Mutations in a minibinder against a Streptococcus site-specific integrase

The target is a site-specific integrase from Streptococcus, possibly a single domain of it: MQEIKALVDVLNSREYHQKYADMVLVLSLTGMRYGELTALQLKNIDFQNSRIEITGNYDSVSKIKTLPKTTNSIRTIKVSETVIEAIQRQIVRLSERFQPLSSEDYIFCFERWNQPTTIACFIQILKKYGKQAKIEKNLSSHIFRHSHISFLAESGLPIKSIMDRVGHSNAKMTLEIYSHTTEDMEDKLVNKLDTIF

The starting design is an 80-residue minibinder: KVTKKSLKKFLRNLLTEAIKSGGNSKELTIIVKLVEKVKNMKDDKKKDKKKMKSIAKLGIKLAKEGKFPVDKEIIKKVTQ

Computed backbone of the complex, before any changes:
Amino acid sequence: MQEIKALVDVLNSREYHQKYADMVLVLSLTGMRYGELTALQLKNIDFQNSRIEITGNYDSVSKIKTLPKTTNSIRTIKVSETVIEAIQRQIVRLSERFQPLSSEDYIFCFERWNQPTTIACFIQILKKYGKQAKIEKNLSSHIFRHSHISFLAESGLPIKSIMDRVGHSNAKMTLEIYSHTTEDMEDKLVNKLDTIF
Amino acid sequence: KVTKKSLKKFLRNLLTEAIKSGGNSKELTIIVKLVEKVKNMKDDKKKDKKKMKSIAKLGIKLAKEGKFPVDKEIIKKVTQ
């Protein structure tokens, strides 16, 4: 989380990159996939109850939002004030660039088009400013999801609750992160017990 | 009675209903900026209480002009 905070600070220091800082905040604080983030439309946000309805995935190659065949693939997550504020800032940016806005408009889109920001563009930004934030790991869109799952596991959330929040589509990865995190916590406990005497 | 909590709830309900009703970009931007302004206010500051009452009046005006169906119970909490 500290590396992510440093990245957000670097992105916010740049005149034209605050959108990417807000994208990083949403990814890291919700654990959603990049395609789910870029598929978010204004209608998916419940500002009053601090909830986001995750209804699909935007494929940057095919340039379409894919929707699930059944409603049981849709999930609604409760989000922090930080996430809601990030989205509110993006609404102001959209309002300055696009007239009129619609409930169907994508939230995290290019400044000139209501088309979701491509993963290639986002990764280029991450690589450029990740070095400046002194992040040594290989930057991909998944590092924020990995960090979110690790944080939830460290906070004592059950694996089922973590899966319900981040989605079940990659349960193997979620279980691997959860297992490594809980093993590390147990090791830290044993090491701490060894310091009593 | 207008508080930071009740005003923020009202403005976010207004934002939600404006988006659903197809409110124009000017209306949406004003609502978001009002929510941001309330963020740093305090209930026990006299100057902030005056500002919150003014913000509530502006939000109600926006709801009426845009015909945004804001929850009447939420409106009562910011008008008393």
């Amino acid at each position: 989380m500290q590396e992510i905070k440093a990245l957000v600070d670097v992105l916010n220091s740049r005149e034209y990159h605050q959108k990417y800082a807000d994208m990083v905040l949403v990814l890291s604080l919700t654990g959603m996939r990049y395609g789910e983030l870029t598929a978010l439309q204004l209608k998916n946000i419940d500002f009053q109850n601090s909830r986001i309805e995750i209804t699909g995935n935007y494929d940057s190659v095919s340039k379409i939002k894919t929707l699930p065949k059944t409603t049981n693939s849709i999930r609604t997550i409760k989000v922090s004030e930080t996430v809601i504020e990030a989205i509110q800032r993006q609404i102001v940016r959209l309002s300055e660039r696009f007239q009129p806005l619609s409930s169907e408009d994508y939230i995290f889109c290019f400044e000139r088009w209501n088309q979701p920001t491509t993963i290639a563009c986002f990764i280029q930004i991450l690589k450029k400013y990740g070095k400046q934030a002194k992040i040594e790991k290989n930057l991909s869109s998944h590092i924020f999801r990995h960090s979110h799952i690790s944080f939830l596991a460290e906070s004592g959330l059950p694996i089922k609750s973590i899966m319900d929040r981040v989605g079940h589509s990659n349960a193997k990865m979620t279980l691997e992160i959860y297992s490594h995190t809980t093993e590390d916590m147990e090791d830290k406990l044993v090491n701490k017990l060894d310091t009593i005497f | 009675k207008v508080t930071k909590k009740s005003l923020k709830k009202f403005l976010r309900n207004l934002l939600t209903e404006a988006i659903k009703s197809g409110g124009n970009s000017k209306e949406l931007t004003i609502i978001v900026k009002l929510v941001e302004k309330v963020k740093n206010m305090k209930d026990d500051k006299k100057k902030d209480k005056k500002k919150m009452k003014s913000i509530a009046k502006l939000g109600i005006k926006l709801a009426k002009e845009g015909k945004f169906p804001v929850d009447k119970e939420i409106i009562k909490k910011v008008t008393q």

All structures and effects described here come from computational prediction, not from measurement.

The first mutant has lysine in place of Arg12, in helix 1 of the binder, and is predicted to weaken binding greatly. The arginine lies against the target's Phe47 and Ile84, forms a salt bridge with its Glu81 and hydrogen bonds to its Gln88. With lysine, the binder cannot be placed reliably. Because the positive charge is retained, the site probably depends on arginine's reach and its flat guanidinium group, which can bond to several partners at once. The starting design remains the running best.

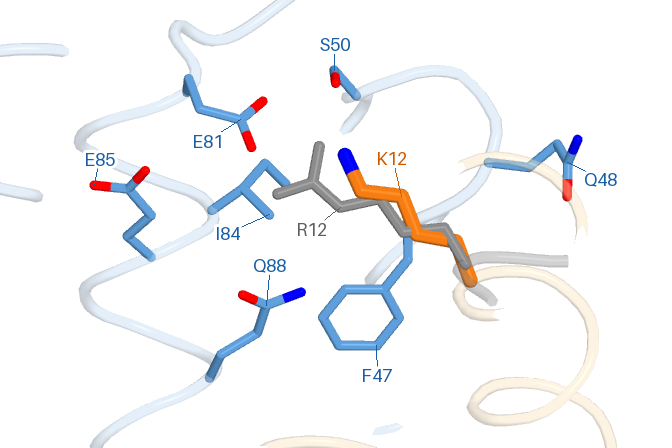
Lysine in place of binder Arg12, with the old side chain in gray, the new one in orange and target residues, including Phe47, Glu81, Ile84 and Gln88, in blue. Here and below, any dashes link polar atoms that lie close in one sampled model; the discussion ignores those that don't recur across predictions.

Glutamate in place of Asn13, also in binder helix 1, is predicted to leave binding about the same. Asparagine both touches and hydrogen bonds to target Gln48, whereas glutamate keeps only the packing. The binder shifts, bringing its Ile19 against target Lys43 and drawing its Val32 away from target Gln88, among other changes. The hydrogen bond appears dispensable, or the new contacts offset its loss. The mutation is not carried forward.

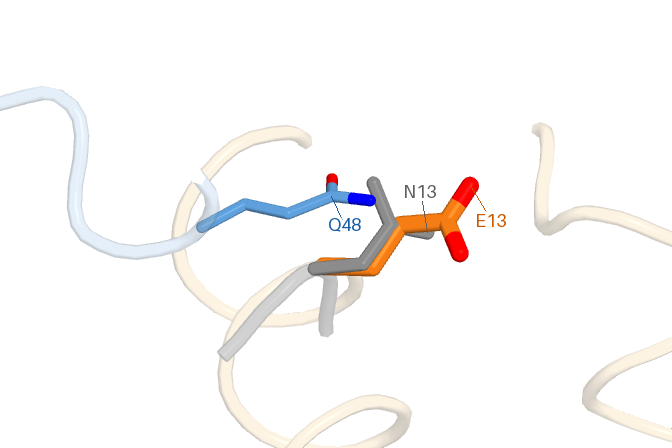
Glutamate in place of binder Asn13, beside target Gln48.

Isoleucine in place of the binder's Thr16 is predicted to be severely damaging. This helix 1 threonine only grazes target Phe47 and Gln48, yet the mutant has no dependable bound arrangement. Such light contacts do not explain the effect, though there may be too little room for a larger, wholly nonpolar side chain. Threonine stays.

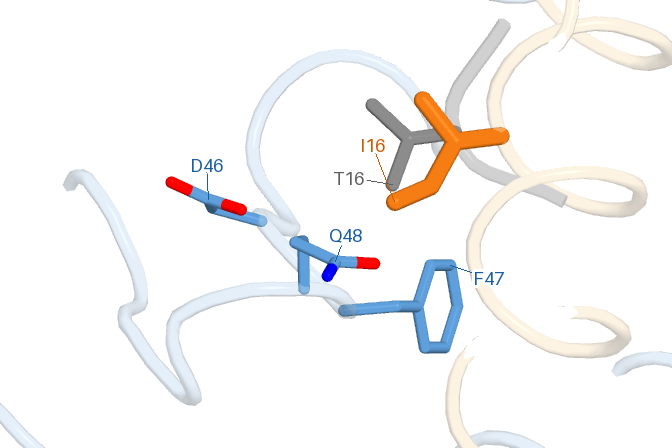
Isoleucine in place of binder Thr16, with target Asp46, Phe47 and Gln48.

Proline in place of Thr29, in binder helix 2, is predicted to weaken binding. The threonine's hydrogen bond to target Ser95 gives way to packing between the proline and target Gln99. Binder Thr16 gains a hydrogen bond to the backbone of target Phe47, but binder Ser25 and Lys39 lose their packing against target Ser95 and Glu85, respectively. Proline lacks both a hydroxyl and a backbone amide hydrogen, so it may disturb the helix as well as remove a polar contact. It is not kept.

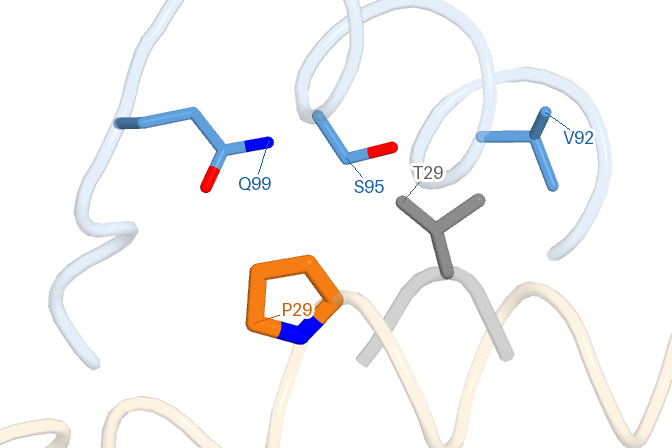
Proline in place of binder Thr29, with target Val92, Ser95 and Gln99.

With arginine in place of Val32, in binder helix 2, binding is predicted to weaken sharply. Valine presents a compact nonpolar surface to target Gln88 and Val92, and the mutant finds no well-defined position on the target. A long, charged side chain is probably hard to accommodate where the two helices meet.

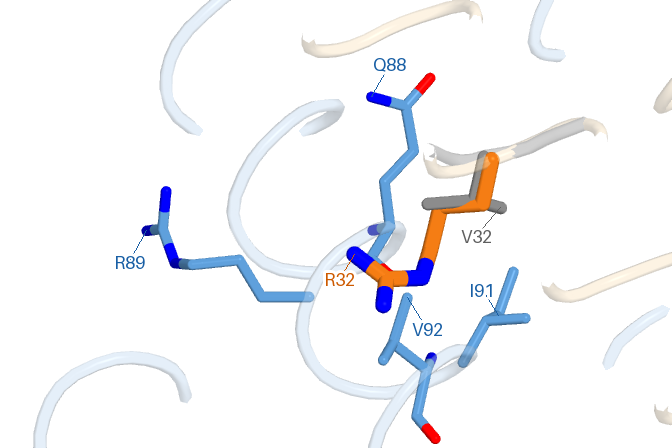
Arginine in place of binder Val32, overlaid on the earlier pose, with target Gln88, Arg89, Ile91 and Val92.

Methionine in place of the same Val32 is predicted to be damaging, though less so than arginine. Again no reliable complex replaces the valine's fit against target Gln88 and Val92. Since methionine is uncharged, charge cannot account for both results, and the position seems to prefer a short, branched side chain. The running best retains valine.

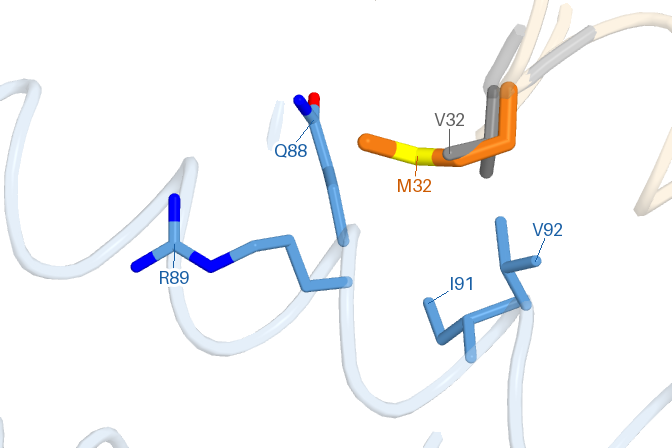
Methionine in place of binder Val32, overlaid on the earlier pose, with target Gln88, Arg89, Ile91 and Val92.

Glutamine in place of Ile19, in binder helix 1, is predicted to weaken binding by a wide margin. Isoleucine rests against target Phe47 and Ser103, while glutamine leaves the binder's placement uncertain. A polar amide is probably a poor substitute for hydrocarbon beside the phenylalanine ring, where it would have to shed water with little in return. The mutation is dropped.

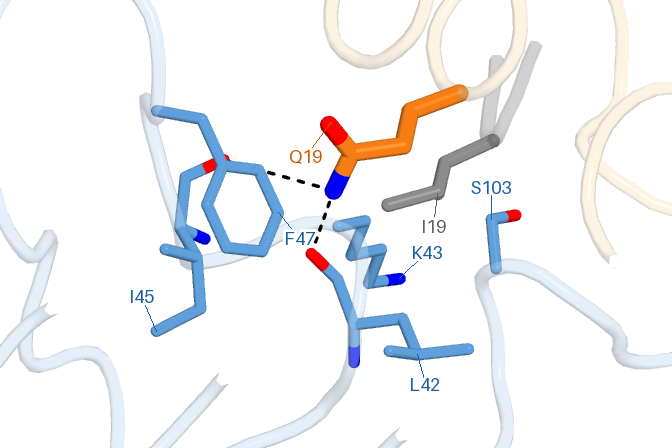
Glutamine in place of binder Ile19, with target residues including Leu42, Phe47 and Ser103.

Glutamate in place of Lys33, in binder helix 2, is predicted to be highly damaging. The lysine makes only glancing contact with target Val92, so direct contacts do not explain why the mutant lacks a settled pose. One possibility is that the charge reversal is unfavorable near a target helix that carries Glu85 and Glu96. Lysine is retained.

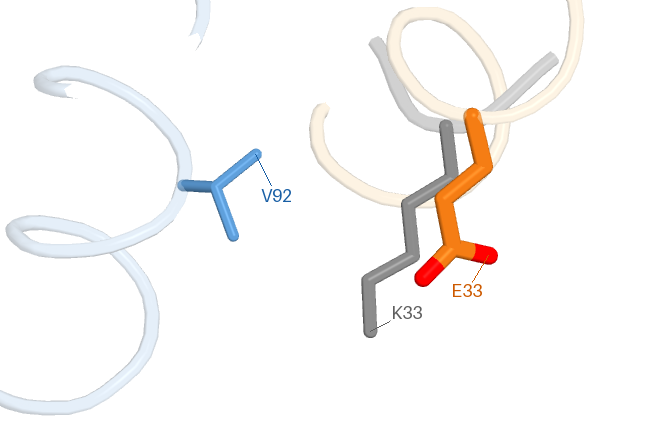
Glutamate in place of binder Lys33, beside target Val92.

Valine in place of Ile74, in binder helix 4, is predicted to be tolerated, with essentially no change. Either side chain merely brushes target Gln48, and binder Ser25 gains a backbone hydrogen bond to target Gln99. Removing a methylene group at this peripheral position seems to matter little, and the starting design is still the running best.

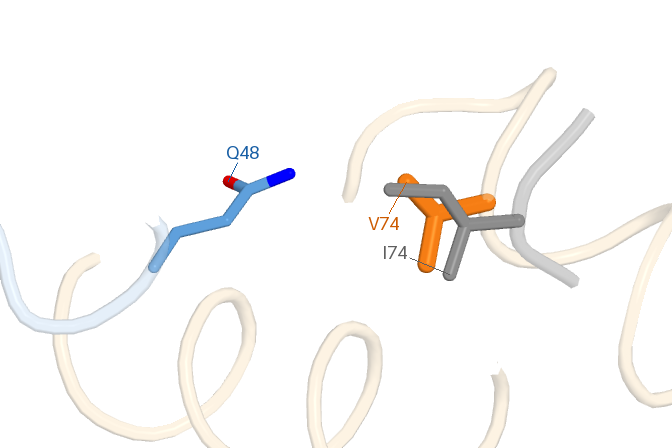
Valine in place of binder Ile74, beside target Gln48.

Serine in place of Lys39, in binder helix 2, is predicted to strengthen binding. Lysine lies against target Glu85 and forms a salt bridge with it, whereas serine hardly reaches it, so the contacts offer no direct explanation. An exposed salt bridge can contribute little once the cost of desolvating and ordering a flexible lysine is paid, which may apply here. This mutant becomes the running best.

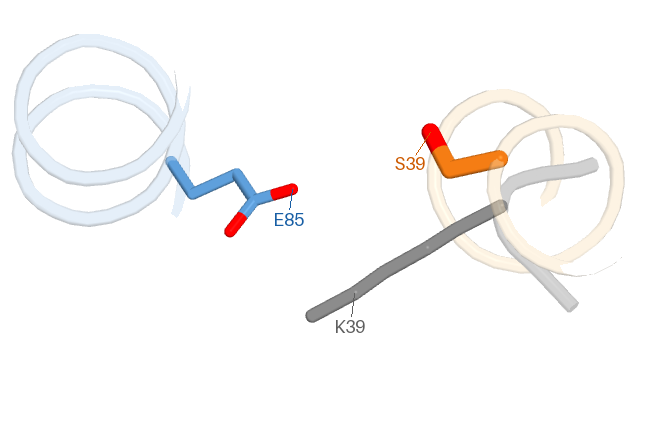
Serine in place of binder Lys39, beside target Glu85.

On the Ser39 background, threonine in place of Asn24 is predicted to have no appreciable effect on binding. The residue sits in the binder loop before helix 2, and both side chains only skim target Gln99. Either small polar residue apparently serves, and the mutation is not adopted.

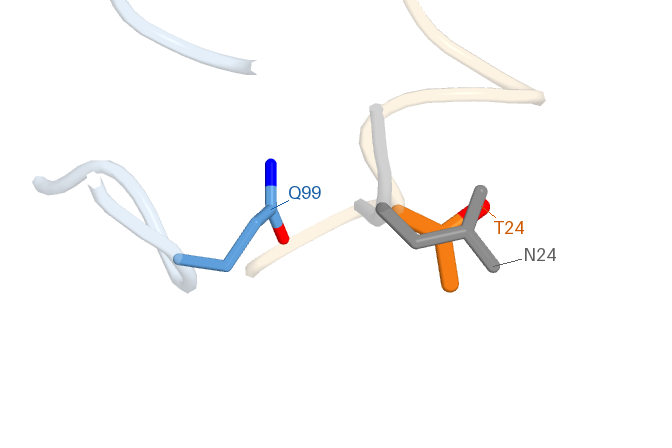
Threonine in place of binder Asn24, beside target Gln99.

Methionine in place of Leu15, in binder helix 1, is predicted to be roughly neutral. Both residues pack against target Phe47, although the binder moves. New contacts include a salt bridge from binder Lys8 to target Glu85, and losses include the packing of binder Arg12 against target Gln48. Keeping a nonpolar side chain on the aromatic ring may be what matters most here. Leucine stays in the running best.

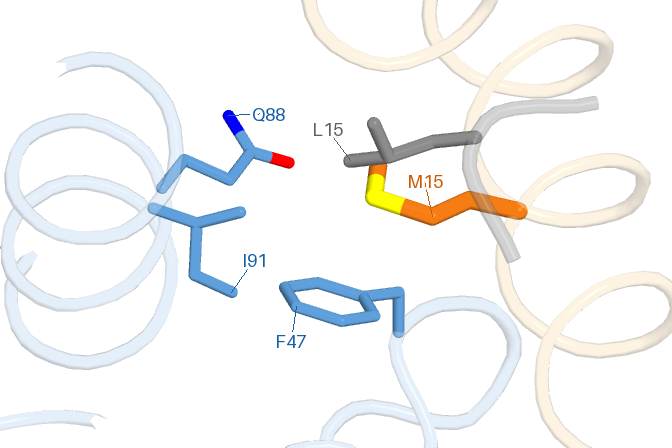
Methionine in place of binder Leu15, with target Phe47, Gln88 and Ile91.

Phenylalanine in place of Leu28, in binder helix 2, is predicted to weaken binding. In the running best, leucine touches target Ser95 and Leu101, but phenylalanine keeps only Leu101. The pose changes: binder Lys8, Val35 and Glu36 gain contacts, while binder Arg12, Ser25 and Val32 lose packing against target Gln48, Ser95 and Gln88, respectively. The rigid ring probably pushes the binder into a less complementary position, and the mutant is set aside.

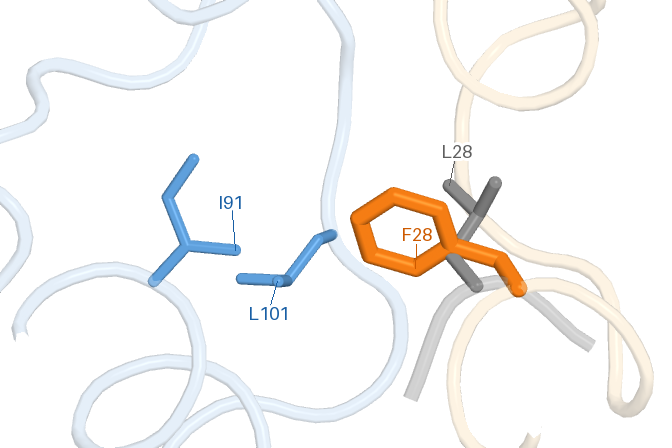
Phenylalanine in place of binder Leu28, with the old binder overlaid on the new pose beside target Ile91 and Leu101.

Lysine in place of binder Arg12, now on the Ser39 background, is again predicted to be severely damaging. Here the arginine packs against target Phe47 and Gln48 while bonding to target Glu81 and Gln88, and lysine yields no trustworthy complex. The repeated result suggests that positive charge alone is insufficient in either background.

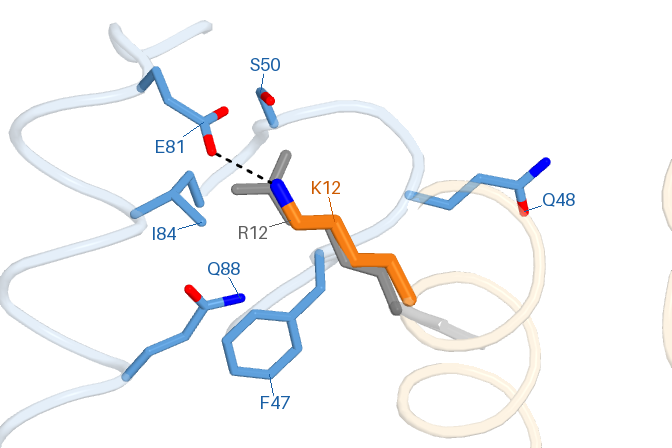
Lysine in place of binder Arg12, with target residues including Phe47, Gln48, Glu81 and Gln88.

With isoleucine in place of Lys9, in binder helix 1, binding is predicted to weaken greatly. Lysine lies along target Gln48, but isoleucine makes no persistent contact with the target. Binder Arg12 also loses its packing against Gln48, and a new salt bridge from binder Lys8 to target Glu85 does not compensate. The long lysine chain may reach a surface that the shorter, branched isoleucine cannot. The mutation is discarded.

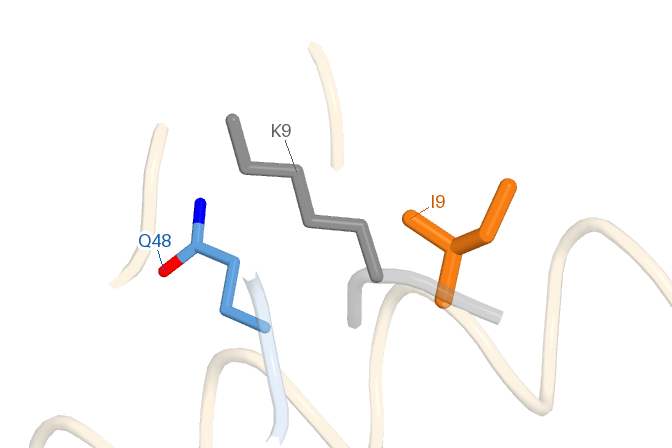
Isoleucine in place of binder Lys9, beside target Gln48.

Valine in place of binder Arg12 is predicted to be very damaging. Valine can form neither the salt bridge to target Glu81 nor the hydrogen bond to target Gln88, and the mutant's position on the target is unresolved. Together with the lysine mutants, this suggests that the site needs arginine's combination of length, charge and hydrogen bonding. Arginine is kept.

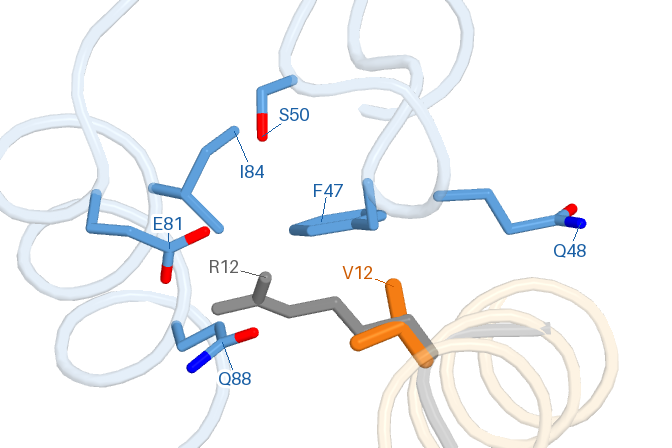
Valine in place of binder Arg12, overlaid on the earlier pose, with target residues including Phe47, Gln48, Glu81 and Gln88.

Histidine in place of Ser25, at the start of binder helix 2, is predicted to strengthen binding greatly. Serine touches target Ser95 and makes a backbone hydrogen bond to target Gln99. Histidine preserves these contacts, extends the packing to target Val92 and Glu96, and adds hydrogen bonds to Ser95 and to the backbone of Val92 and Glu96. Its imidazole ring offers a broad face and can both donate and accept hydrogen bonds, which probably suits the partly polar end of this target helix. The mutant, carrying His25 and Ser39, becomes the running best.

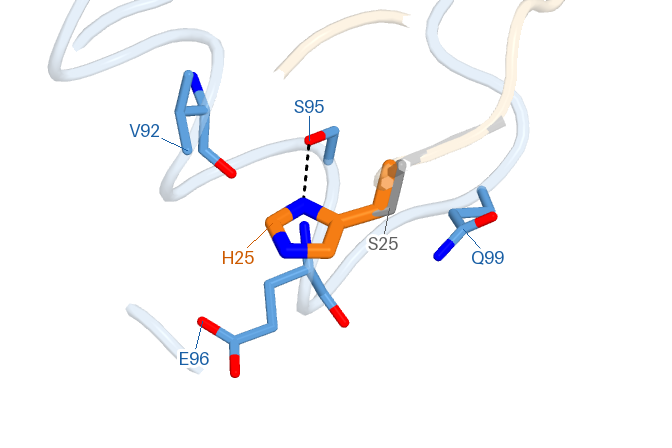
Histidine in place of binder Ser25, with target Val92, Ser95, Glu96 and Gln99.

Leucine in place of Lys8, in binder helix 1, is predicted to weaken binding sharply. In the running best, lysine forms a salt bridge with target Glu81, which the uncharged leucine scarcely contacts. Binder Ile19 gains packing against target Phe47, but binder Arg12 loses its packing against target Gln48, and binder His25 loses its backbone hydrogen bond to target Gln99. The charge pair may therefore help to orient the whole binder. The mutation is not carried forward.

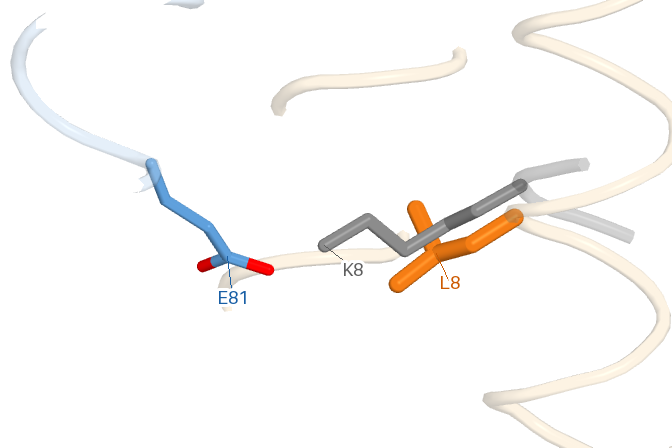
Leucine in place of binder Lys8, beside target Glu81.

The best design overall has histidine in place of Ser25 and serine in place of Lys39, and is predicted to bind far more strongly than the starting design. Its sequence is: KVTKKSLKKFLRNLLTEAIKSGGNHKELTIIVKLVEKVSNMKDDKKKDKKKMKSIAKLGIKLAKEGKFPVDKEIIKKVTQ

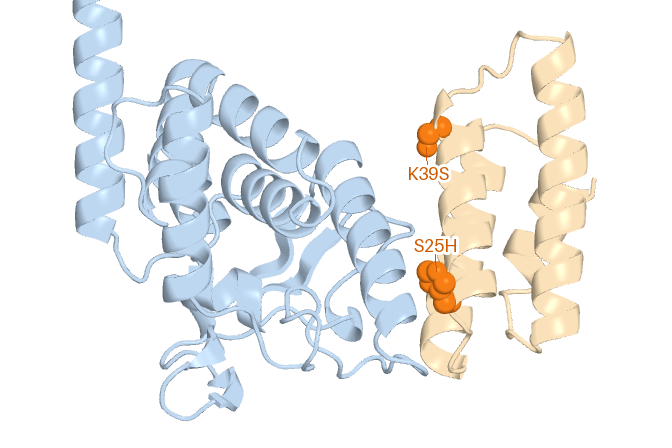
The whole final complex, with the target in pale blue, the binder in pale orange and the side chains that differ from the start, His25 and Ser39, as orange spheres.

The predictions favor a binder that uses helices 1 and 2 to cover the target loop at Phe47 and Gln48 and the target helix from Glu81 to Glu96. On binder helix 1, they favor arginine at position 12, linking target Phe47, Glu81 and Gln88, supported by Lys8 against target Glu81 and Lys9 against target Gln48. Nonpolar side chains suit binder positions 15 and 19: leucine or methionine at 15 against target Phe47, and isoleucine at 19, which meets target Leu42 and Ile91 in the final design. On binder helix 2, they favor histidine at 25 to pack and hydrogen bond around target Ser95, with compact Thr29 and Val32 against target Val92. Serine is preferred to lysine at binder position 39, despite the lost salt bridge, while positions 13, 24 and 74 tolerate the mutations tried.

The changes to the binder that the predictions disfavor are lysine or valine at 12, nonpolar replacements for Lys8 or Lys9, a polar amide at 19, proline at 29 and a negative charge at 33. Larger side chains at 16, 28 and 32 are also predicted to be damaging. Added size is predicted to be advantageous only at position 25, where it brings new hydrogen bonds along with new packing.